Side-chain replacements in an antibody Fv modelled against a Fusibacter anti-sigma factor antagonist

The target, an anti-sigma factor antagonist from Fusibacter or possibly one domain of it, had the sequence: MEKHVDGTSVRLVLNDDLTANNVPVFNDEVDDNLKNSNSMDELVLDLVNTENIDSVGVTFVIGLYKRVKDEGKLFRVVGASQDVQSLFKLMKLDQFFEMEA

The starting Fv had these heavy and light variable domains: VH: QVQLVQSGGGVVQPRRSLRLSCAASGFTLSDFDMHWVRQAPGKGLEWVAVILDFEDLTYYADSVKGRFTVSRDNSKNTLYLQMNSLRAEDTSVYYCARGNYPEGSYAFYIGYLDTWGQGTLVTVSS VL: QPVLTQPPSASGSPGQRVTISCSGSSSVGLEFGLNWYQQLPGTAPKLLIYSGNNRPSGVPDRFSGSKSGTSASLAISGLQSEDEAVYYCAAWSKSRPFGWVFGGGTKLTVL

Modelled complex:
């Protein structure tokens, strides 16, 4: 995963599918990349390189959003394919954070 | 002491409705994911539904989707399962259960059901 | 289709060690470890093992879990008559349908 900082906005670009095999590695990378991020006020999860997502991947996004919201910070998803967006809408997650292609 | 006490079961005819209750004590219900699991007579366990501590978001097994609604009343510390359009195959003991996670985790895929209610029998017969 | 498969029965004599296997299809999250639930006759299920090999408070250490690849096992050492129960493995479904998947249960008989 790649970290891009733009002011107080941190964007994390995933480098693989958001599936059960990858979620543990992504959780560790999130912890590493957000260490000492006290000045961050927004996290952007970038799914431009993510073609596939399974139900474990959805729970990763839920967990990440809950962590960011509990700290009083903003969260959004970018780079989501049409299939990924449709799954998030089916799971009613589009109600809680912005999601765009 | 963490405890879940269930009520509201009984015998009902097909296509009728029933609401199950699950009263929590020893913890704040809204801080945890809460699940419903059922067991048909002589059969195994089947997951039914969850209400997450996250925004009260709900998910359902395909077998009950559109017919069952899970909800909670935080002022009464009570979980509910509204069961509509009941069918003979819904005959089961229904358990409520508290979801929990390893310390420091927020993903329910690594979670577990740490406390179960005593179960409530629902019999759907004509 | 997410499936966890257990033997329908197991047996052992008092003092012996018994293992109960659980295997999952590729659509079940075995890589996160399995949960095990004990159901004594006429009672609600009780959490016995979580996340592979962790015991909640009050569960004796003669109960243990392990995993290898797409398979997991519950081991019960020093078998007692009170261990006669049905044992369920459980894991998260990685595919649709979304939710927890339970194995079919293993009825343990103490001879």
């Amino acid at each position: 995963m790649e970290k891009h900082v733009d002011g107080t906005s941190v964007r994390l670009v995933l480098n693989d599918d958001l599936t059960a095999n990858n979620v543990p590695v992504f959780n560790d990378e999130v912890d590493d990349n957000l260490k000492n991020s006290n000045s961050m006020d927004e996290l952007v999860l970038d799914l431009v390189n993510t073609e596939n997502i399974d139900s474990v991947g959805v729970t990763f996004v839920i967990g990440l959003y809950k962590r960011v919201k509990d700290e009083g910070k903003l969260f959004r998803v970018v780079g989501a394919s049409q299939d990924v967006q449709s799954l998030f809408k089916l799971m009613k997650l589009d109600q809680f954070f912005e999601m765009e292609a | 002491q963490v405890q879940l006490v269930q009520s509201g079961g009984g015998v009902v005819q097909p296509r009728r409705s029933l609401r199950l209750s699950c009263a929590a004590s020893g913890f704040t219900l809204s801080d945890f994911d809460m699940h419903w699991v059922r067991q048909a007579p002589g059969k195994g366990l089947e997951w039914v539904a969850v209400i997450l501590d996250f925004e009260d978001l709900t998910y359902y097994a395909d077998s009950v989707k559109g017919r069952f609604t899970v909800s909670r009343d935080n002022s009464k510390n009570t979980l509910y399962l509204q069961m509509n359009s009941l069918r003979a195959e819904d005959t089961s003991v229904y358990y409520c259960a508290r979801g929990n996670y390893p310390e420091g985790s927020y993903a329910f895929y690594i979670g577990y059901l740490d406390t179960w209610g005593q179960g409530t029998l629902v019999t759907v017969s004509s | 289709q997410p499936v966890l498969t257990q033997p329908p029965s197991a047996s052992g004599s008092p003092g012996q060690r018994v293992t109960i296997s659980c295997s999952g299809s590729s659509s079940v999250g075995l890589e996160f470890g399995l949960n095990w639930y004990q159901q004594l006759p006429g009672t609600a299920p009780k959490l016995l093992i979580y996340s592979g090999n962790n015991r909640p408070s009050g569960v004796p250490d003669r109960f243990s879990g392990s995993k290898s690849g797409t398979s997991a096992s519950l081991a019960i050492s020093g078998l007692q008559s009170e261990d006669e129960a049905v044992y369920y493995c459980a894991a998260w479904s990685k595919s649709r349908p979304f939710g927890w998947v339970f194995g079919g249960g293993t009825k343990l008989t103490v001879l």

The site comprised helical surface around Ala20 and Pro24, from Ser55 to Lys69 and at Met91, together with a loop bearing Phe96. At the start, the light chain lay mainly against Ala20, Ser55 and Val56, while the heavy chain's CDR-H2 faced Tyr65, Lys66, Lys69 and Phe96. Numbering is sequential along each chain. Antibody residues are always marked heavy or light, and unmarked residues belong to the target.

All structures and effects came from computation, and none was measured experimentally. Each mutant was made from, and compared with, the best design so far, called the template.

The first mutant combined heavy Leu57→Val in CDR-H2 with light Glu31→Tyr in CDR-L1. The leucine had rested on Phe96 and the glutamate on Ala20. The mutant ranked worse and was set aside. It gave no reliable pose, so neither a shorter reach toward Phe96 nor added bulk near Ala20 could be established as the cause.

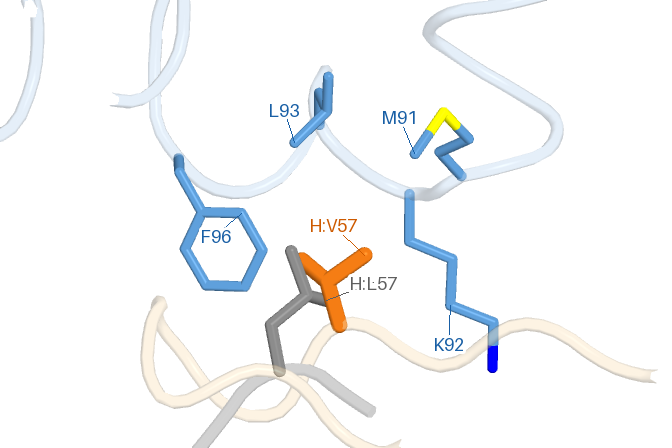
Heavy Leu57→Val beside Met91, Lys92, Leu93 and Phe96, with the old side chain in gray, the new one in orange and target residues in blue. Dashes in these pictures mark polar contacts in a single prediction; some don't hold up in repeat predictions, and the text doesn't count them.

Heavy Tyr59→Phe removed the hydroxyl from a CDR-H2 residue that lay against Met91 and hydrogen-bonded to its backbone. This mutant was expected to be a weaker binder. Its placement on the target was uncertain, but since only the hydroxyl differed, the lost hydrogen bond was a likely explanation.

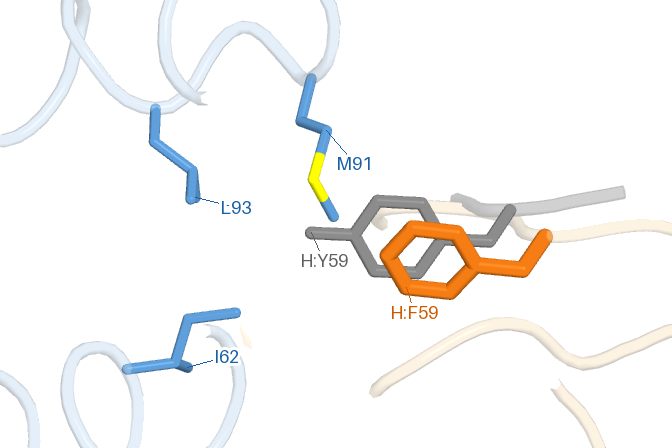
Heavy Tyr59→Phe with Ile62, Met91 and Leu93 of the target.

Two replacements were made in CDR-H3, heavy Glu103→Gly and heavy Phe108→Tyr. The glutamate had no consistent contact, and the phenylalanine only grazed Ile62. The pair ranked far better and became the template. Heavy Tyr108 now packed against Ile62, while the glycine stayed out of contact. Elsewhere, light Pro97 reached Met91, heavy Phe54 exchanged Ile62 and Phe96 for Lys69, and heavy Tyr109 left Thr59. A more flexible loop may have seated the ring more closely, although the two contributions could not be separated.

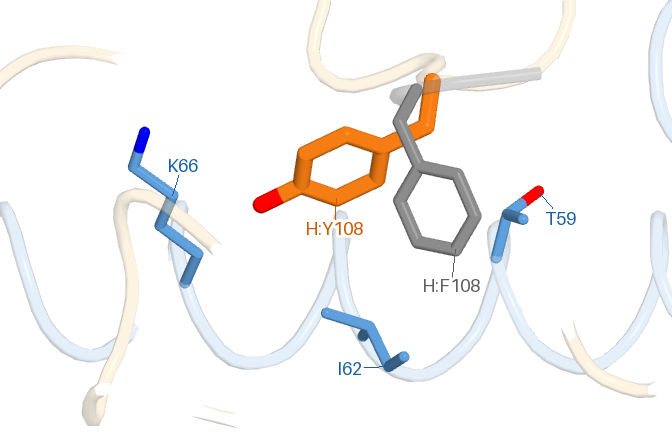
Heavy Phe108→Tyr with Thr59, Ile62 and Lys66 of the target.

Heavy Phe54→Ser was paired with heavy Tyr109→His. In the template, the phenylalanine of CDR-H2 lay across Tyr65, Lys66 and Lys69, and the tyrosine of CDR-H3 covered Val23 and Val56 while hydrogen-bonding to Asn27. A far weaker binder was expected, and the template was retained. No convincing pose emerged. Both new side chains were smaller and more polar, so lost nonpolar packing at either position was a plausible cause.

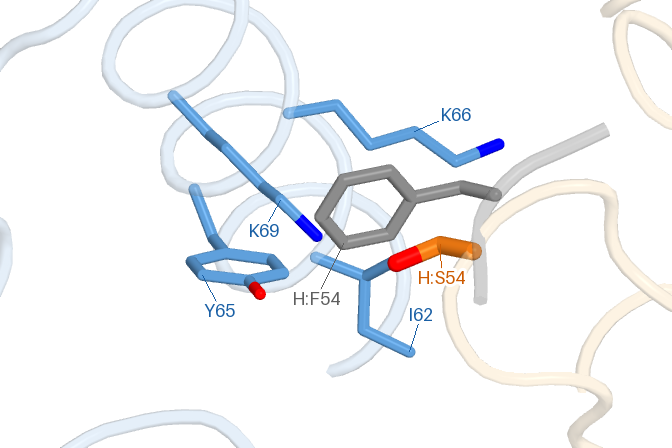
Heavy Phe54→Ser with Ile62, Tyr65, Lys66 and Lys69 of the target.

Heavy Phe54→Tyr, made alone, added a hydroxyl to the same ring over Tyr65, Lys66 and Lys69. It ranked worse. The tyrosine kept the first two contacts but lost Lys69 and formed no hydrogen bond, suggesting that a polar tip was poorly accommodated there.

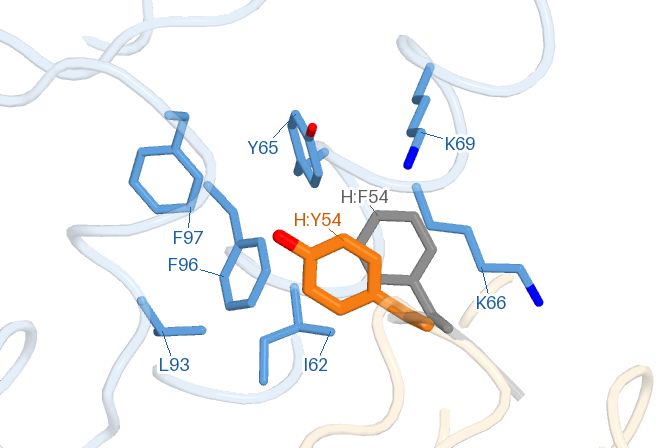
Heavy Phe54→Tyr among target residues including Ile62, Tyr65, Lys66, Lys69 and Phe96.

Heavy Asp53→Leu and heavy Leu57→Asn altered a salt bridge to Lys66 and a contact with Leu93 and Phe96, respectively. This CDR-H2 mutant ranked far worse and could not be positioned with confidence. Leucine cannot pair with a lysine's charge, and asparagine is a poor partner for a hydrophobic patch, so either mismatch could have been responsible.

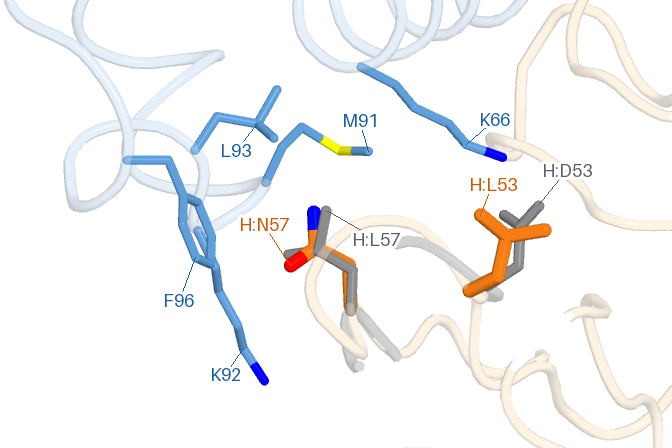
Heavy Leu57→Asn and heavy Asp53→Leu laid onto the template's pose, with Lys66, Met91, Lys92, Leu93 and Phe96 of the target.

Heavy Tyr106→Leu in CDR-H3 was combined with light Phe32→Ile in CDR-L1. The tyrosine had lain along Gly63, Lys66 and Arg67 and hydrogen-bonded to Asp70, while the phenylalanine touched Ala20, Pro24 and Val56. The mutant was expected to bind more weakly. The isoleucine preserved all three contacts, but the leucine touched only Asn27, and among other shifts heavy Tyr108 lost Ile62. The contacts thus pointed more toward the heavy-chain replacement, without isolating it.

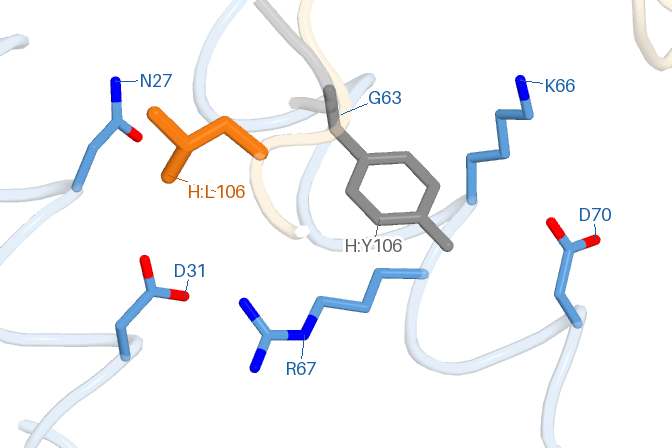
Heavy Tyr106→Leu with Asn27, Asp31, Gly63, Lys66, Arg67 and Asp70 of the target.

Heavy Tyr106→Phe and heavy Tyr109→Asn changed the two tyrosines that hydrogen-bonded to Asp70 and Asn27, respectively. The result ranked far worse. The phenylalanine settled against Val30, Asp31, Gly63, Leu64 and Arg67, with a backbone hydrogen bond to Asn27. The asparagine made no lasting contact, and heavy Tyr108 again left Ile62. Extensive new packing apparently did not compensate for the interactions of the two tyrosines.

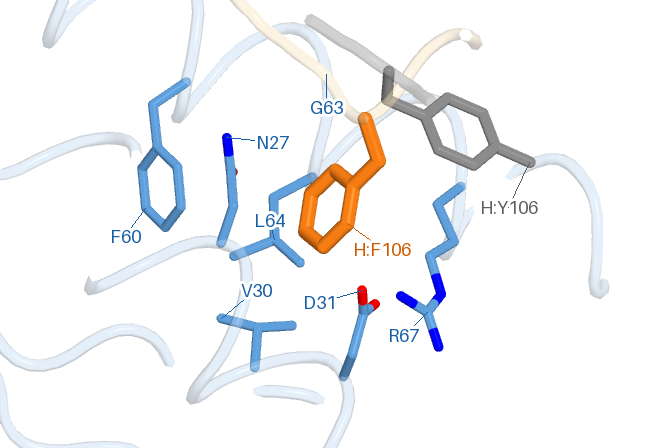
Heavy Tyr106→Phe among target residues including Asn27, Val30, Asp31, Gly63, Leu64 and Arg67.

Light Lys94→Ala shortened a CDR-L3 residue that packed against Ala20 and bonded to Ser55 through its backbone. This single replacement was expected to give a far weaker binder. The backbone bonds survived, but the Ala20 contact disappeared and heavy Phe54 shifted from Lys69 to Ile62 and Phe96. These changes hardly accounted for so large an effect. The lysine may also have supported the loop or offered a favorable charge near Asp54.

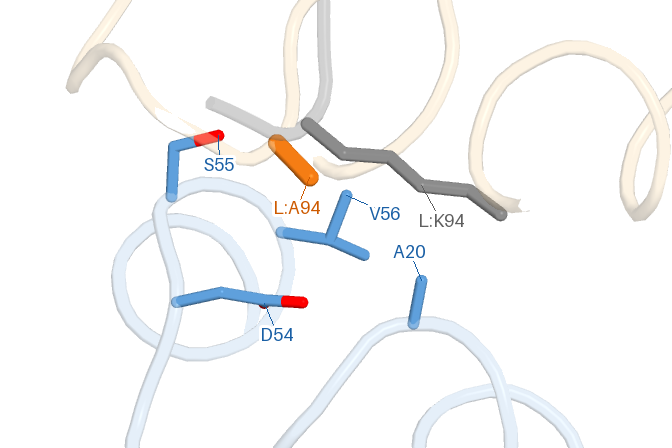
Light Lys94→Ala with Ala20, Asp54, Ser55 and Val56 of the target.

Heavy Leu52→Val, at a CDR-H2 position that just brushed Ile62, accompanied heavy Tyr109→Gly, which removed the ring facing Val23, Asn27 and Val56. The mutant ranked far worse. Neither new residue held a contact, and heavy Tyr108 lost Ile62, although CDR-L1 gained contacts with Ala20, Asn21 and Val23. Loss of the tyrosine was the likelier cause, since the leucine had touched so little.

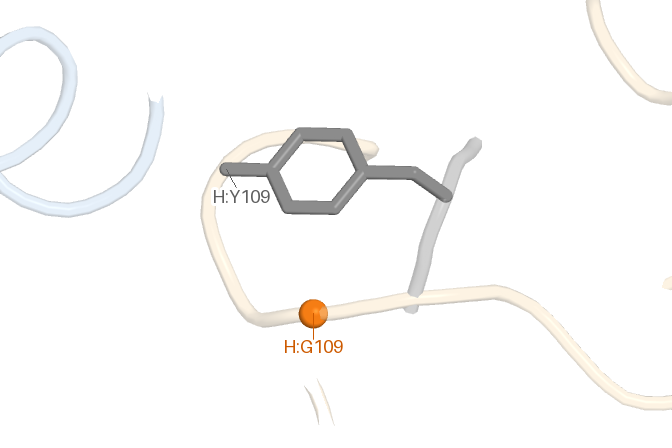
Heavy Tyr109→Gly, with the template laid onto the mutant's pose and no target residue near enough to be drawn.

Heavy Phe54→Ile was made with light Gly99→Ala in CDR-L3. The phenylalanine had contacted Tyr65, Lys66 and Lys69, and the glycine had no regular partner. This mutant was expected to be a stronger binder and became the template. The isoleucine retained Tyr65 and Lys66, and neighboring heavy Glu55 now packed against Tyr65, while heavy Tyr109 lost its bond to Asn27. Like the tyrosine tried earlier, isoleucine gave up Lys69, so that contact seemed dispensable and nonpolar character more important. The alanine did not engage the target but may have helped by stiffening its loop.

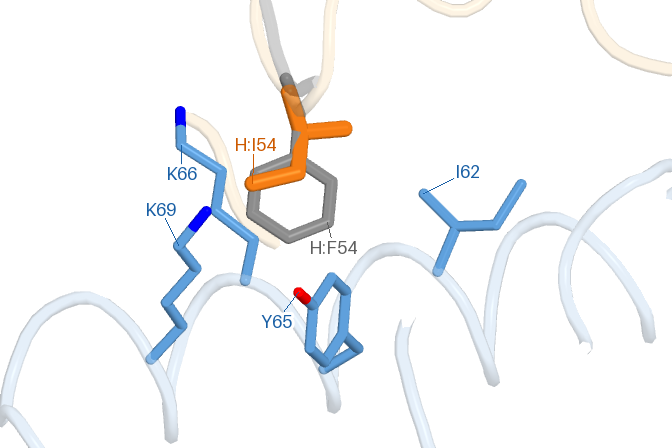
Heavy Phe54→Ile with Ile62, Tyr65, Lys66 and Lys69 of the target.

Heavy Tyr106→Val was tested alone, on a template in which the tyrosine lay against Lys66, Arg67 and Asp70 and hydrogen-bonded to the aspartate. It ranked worse. Valine reached only Gly63, although heavy Tyr108 gained Thr59. In keeping with the leucine and phenylalanine mutants, the position seemed to need both the length and the hydroxyl of tyrosine.

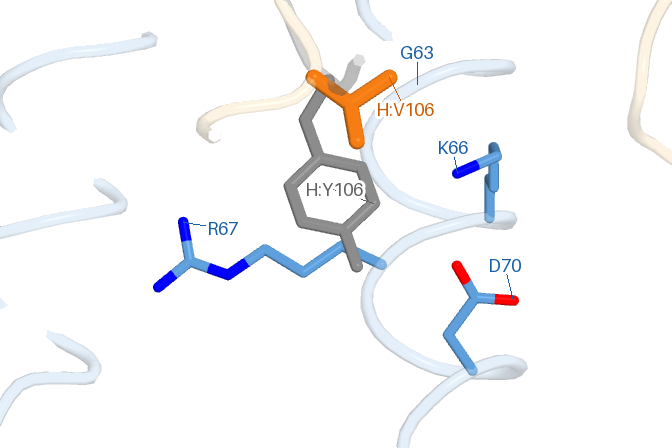
Heavy Tyr106→Val with Gly63, Lys66, Arg67 and Asp70 of the target.

Heavy Glu55→Lys was joined to heavy Tyr109→His. The glutamate had formed a salt bridge with Lys69, hydrogen-bonded to Tyr65 and packed against Tyr65 and Phe96; the tyrosine had touched Val23, Pro24 and Asn27. Binding was expected to be far weaker. The lysine kept only Phe96, whereas the histidine retained Val23 and Pro24 and hydrogen-bonded to Asn27. Charge reversal beside Lys69 offered the clearest explanation, though histidine had also featured in an earlier large decline.

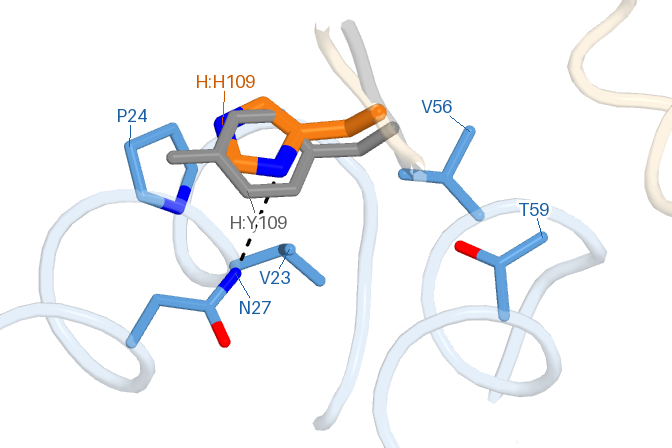
Heavy Tyr109→His with Val23, Pro24, Asn27, Val56 and Thr59 of the target.

Heavy Tyr106→Glu and light Ser95→Asp placed acids at the position bonded to Asp70 and at a CDR-L3 position that skimmed Ser55. The mutant ranked worse. The glutamate packed against Gly63 and Arg67 without forming a salt bridge, and the aspartate remained marginal to the interface. Heavy Tyr108 gained Thr59 and heavy Tyr109 bonded to Asn27, but this apparently did not offset another loss of the Asp70 bond.

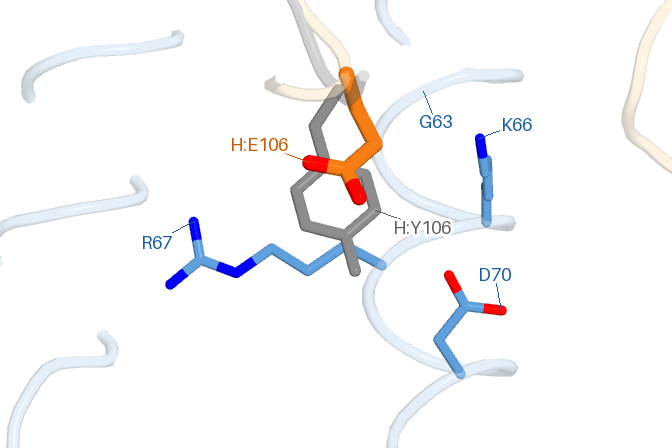
Heavy Tyr106→Glu with Gly63, Lys66, Arg67 and Asp70 of the target.

Light Phe32→Val reduced the side chain lying on Ala20, Pro24 and Val56. A stronger binder was expected, and it was adopted as the template. Valine kept all three contacts, while light Glu31 gained Ala20, heavy Tyr108 gained Thr59 and heavy Tyr109 bonded to Asn27. The smaller residue probably let its neighbors approach more closely. This also supported the view that the earlier light Ile32 mutant had suffered mainly from its accompanying replacement.

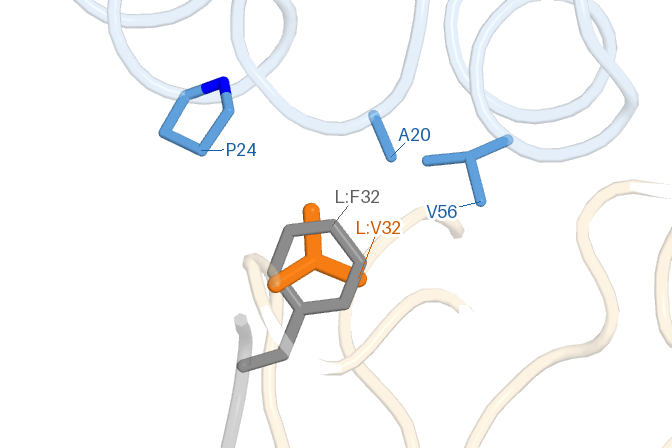
Light Phe32→Val with Ala20, Pro24 and Val56 of the target.

Heavy Asp53→Glu lengthened the acid that packed against Lys66 and paired with its charge, and light Ser95→Ile changed a residue whose backbone now bonded to Ser55. The pair ranked better and was carried forward. The salt bridge and backbone bond both persisted, but the acid's packing on Lys66 was lost, as were the bond from heavy Tyr109 to Asn27 and a contact between light Phe98 and Ile62. The contacts did not explain the gain, and neither replacement could be credited alone.

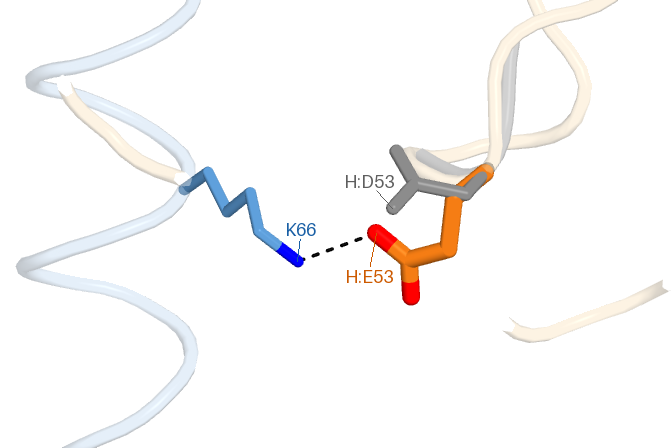
Heavy Asp53→Glu with Lys66 of the target.

Light Glu31→Tyr was combined with light Phe98→Trp in CDR-L3. The glutamate had lain against Ala20 and Asn21, and the phenylalanine against Thr59. The mutant ranked far worse, leaving the template unchanged. The tyrosine scarcely reached Asn21, while the tryptophan kept Thr59 and added Ile62. Despite some gains elsewhere, heavy Glu55 lost Tyr65 and heavy Leu57 lost Leu93, suggesting that the added bulk had shifted the Fv on the target.

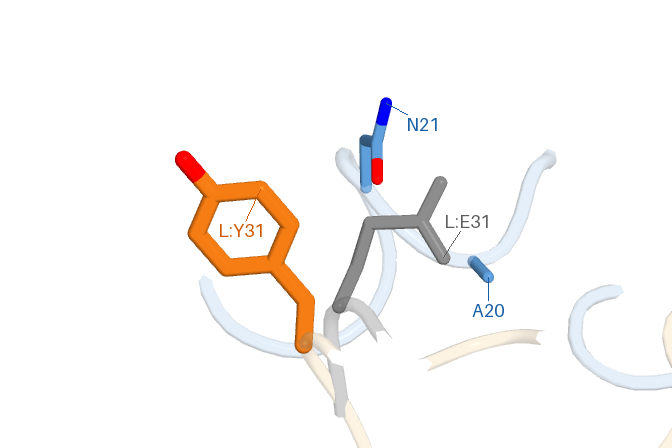
Light Glu31→Tyr with Ala20 and Asn21 of the target.

The best design therefore carried heavy Asp53→Glu, Phe54→Ile, Glu103→Gly and Phe108→Tyr, together with light Phe32→Val, Ser95→Ile and Gly99→Ala. It ranked far better than the starting Fv, and its interface was predicted with confidence.

Its sequence was: VH: QVQLVQSGGGVVQPRRSLRLSCAASGFTLSDFDMHWVRQAPGKGLEWVAVILEIEDLTYYADSVKGRFTVSRDNSKNTLYLQMNSLRAEDTSVYYCARGNYPGGSYAYYIGYLDTWGQGTLVTVSS VL: QPVLTQPPSASGSPGQRVTISCSGSSSVGLEVGLNWYQQLPGTAPKLLIYSGNNRPSGVPDRFSGSKSGTSASLAISGLQSEDEAVYYCAAWSKIRPFAWVFGGGTKLTVL

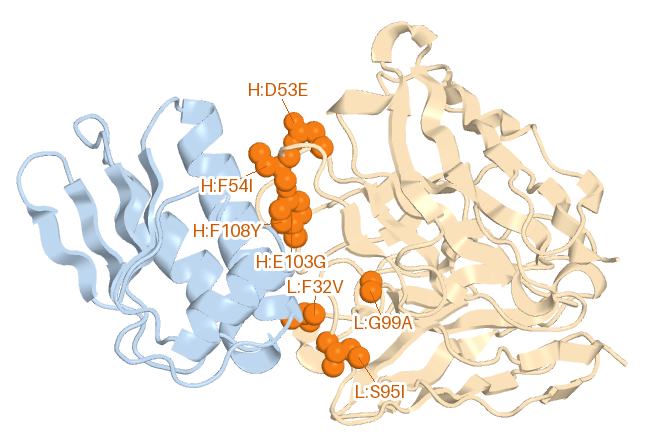
The whole final complex, with the target in pale blue, the Fv in pale orange and side chains differing from the start as orange spheres.

In the heavy chain, the predictions favored acids at positions 53 and 55, opposite Lys66 and Lys69, with nonpolar residues beside them: heavy Ile54 on Tyr65 and Lys66, and heavy Leu57 on Leu93 and Phe96. They also favored four tyrosines. Heavy Tyr59 and heavy Tyr106 hydrogen-bonded to the Met91 backbone and Asp70, heavy Tyr108 covered Thr59, Ile62 and Gly63, and heavy Tyr109 covered Val23, Pro24 and Asn27. In the light chain, they favored a small hydrophobic residue at position 32 against Ala20, Pro24 and Val56, lysine at position 94, and a CDR-L3 backbone placed to bond with Ser55.

The predictions disfavored replacing heavy Tyr59, heavy Tyr106 or light Lys94, or putting a polar side chain at heavy position 54. On the less direct evidence of paired replacements, they also argued against removing either CDR-H2 acid, exchanging heavy Leu57 or heavy Tyr109 for smaller or more polar residues, and enlarging light positions 31 and 98.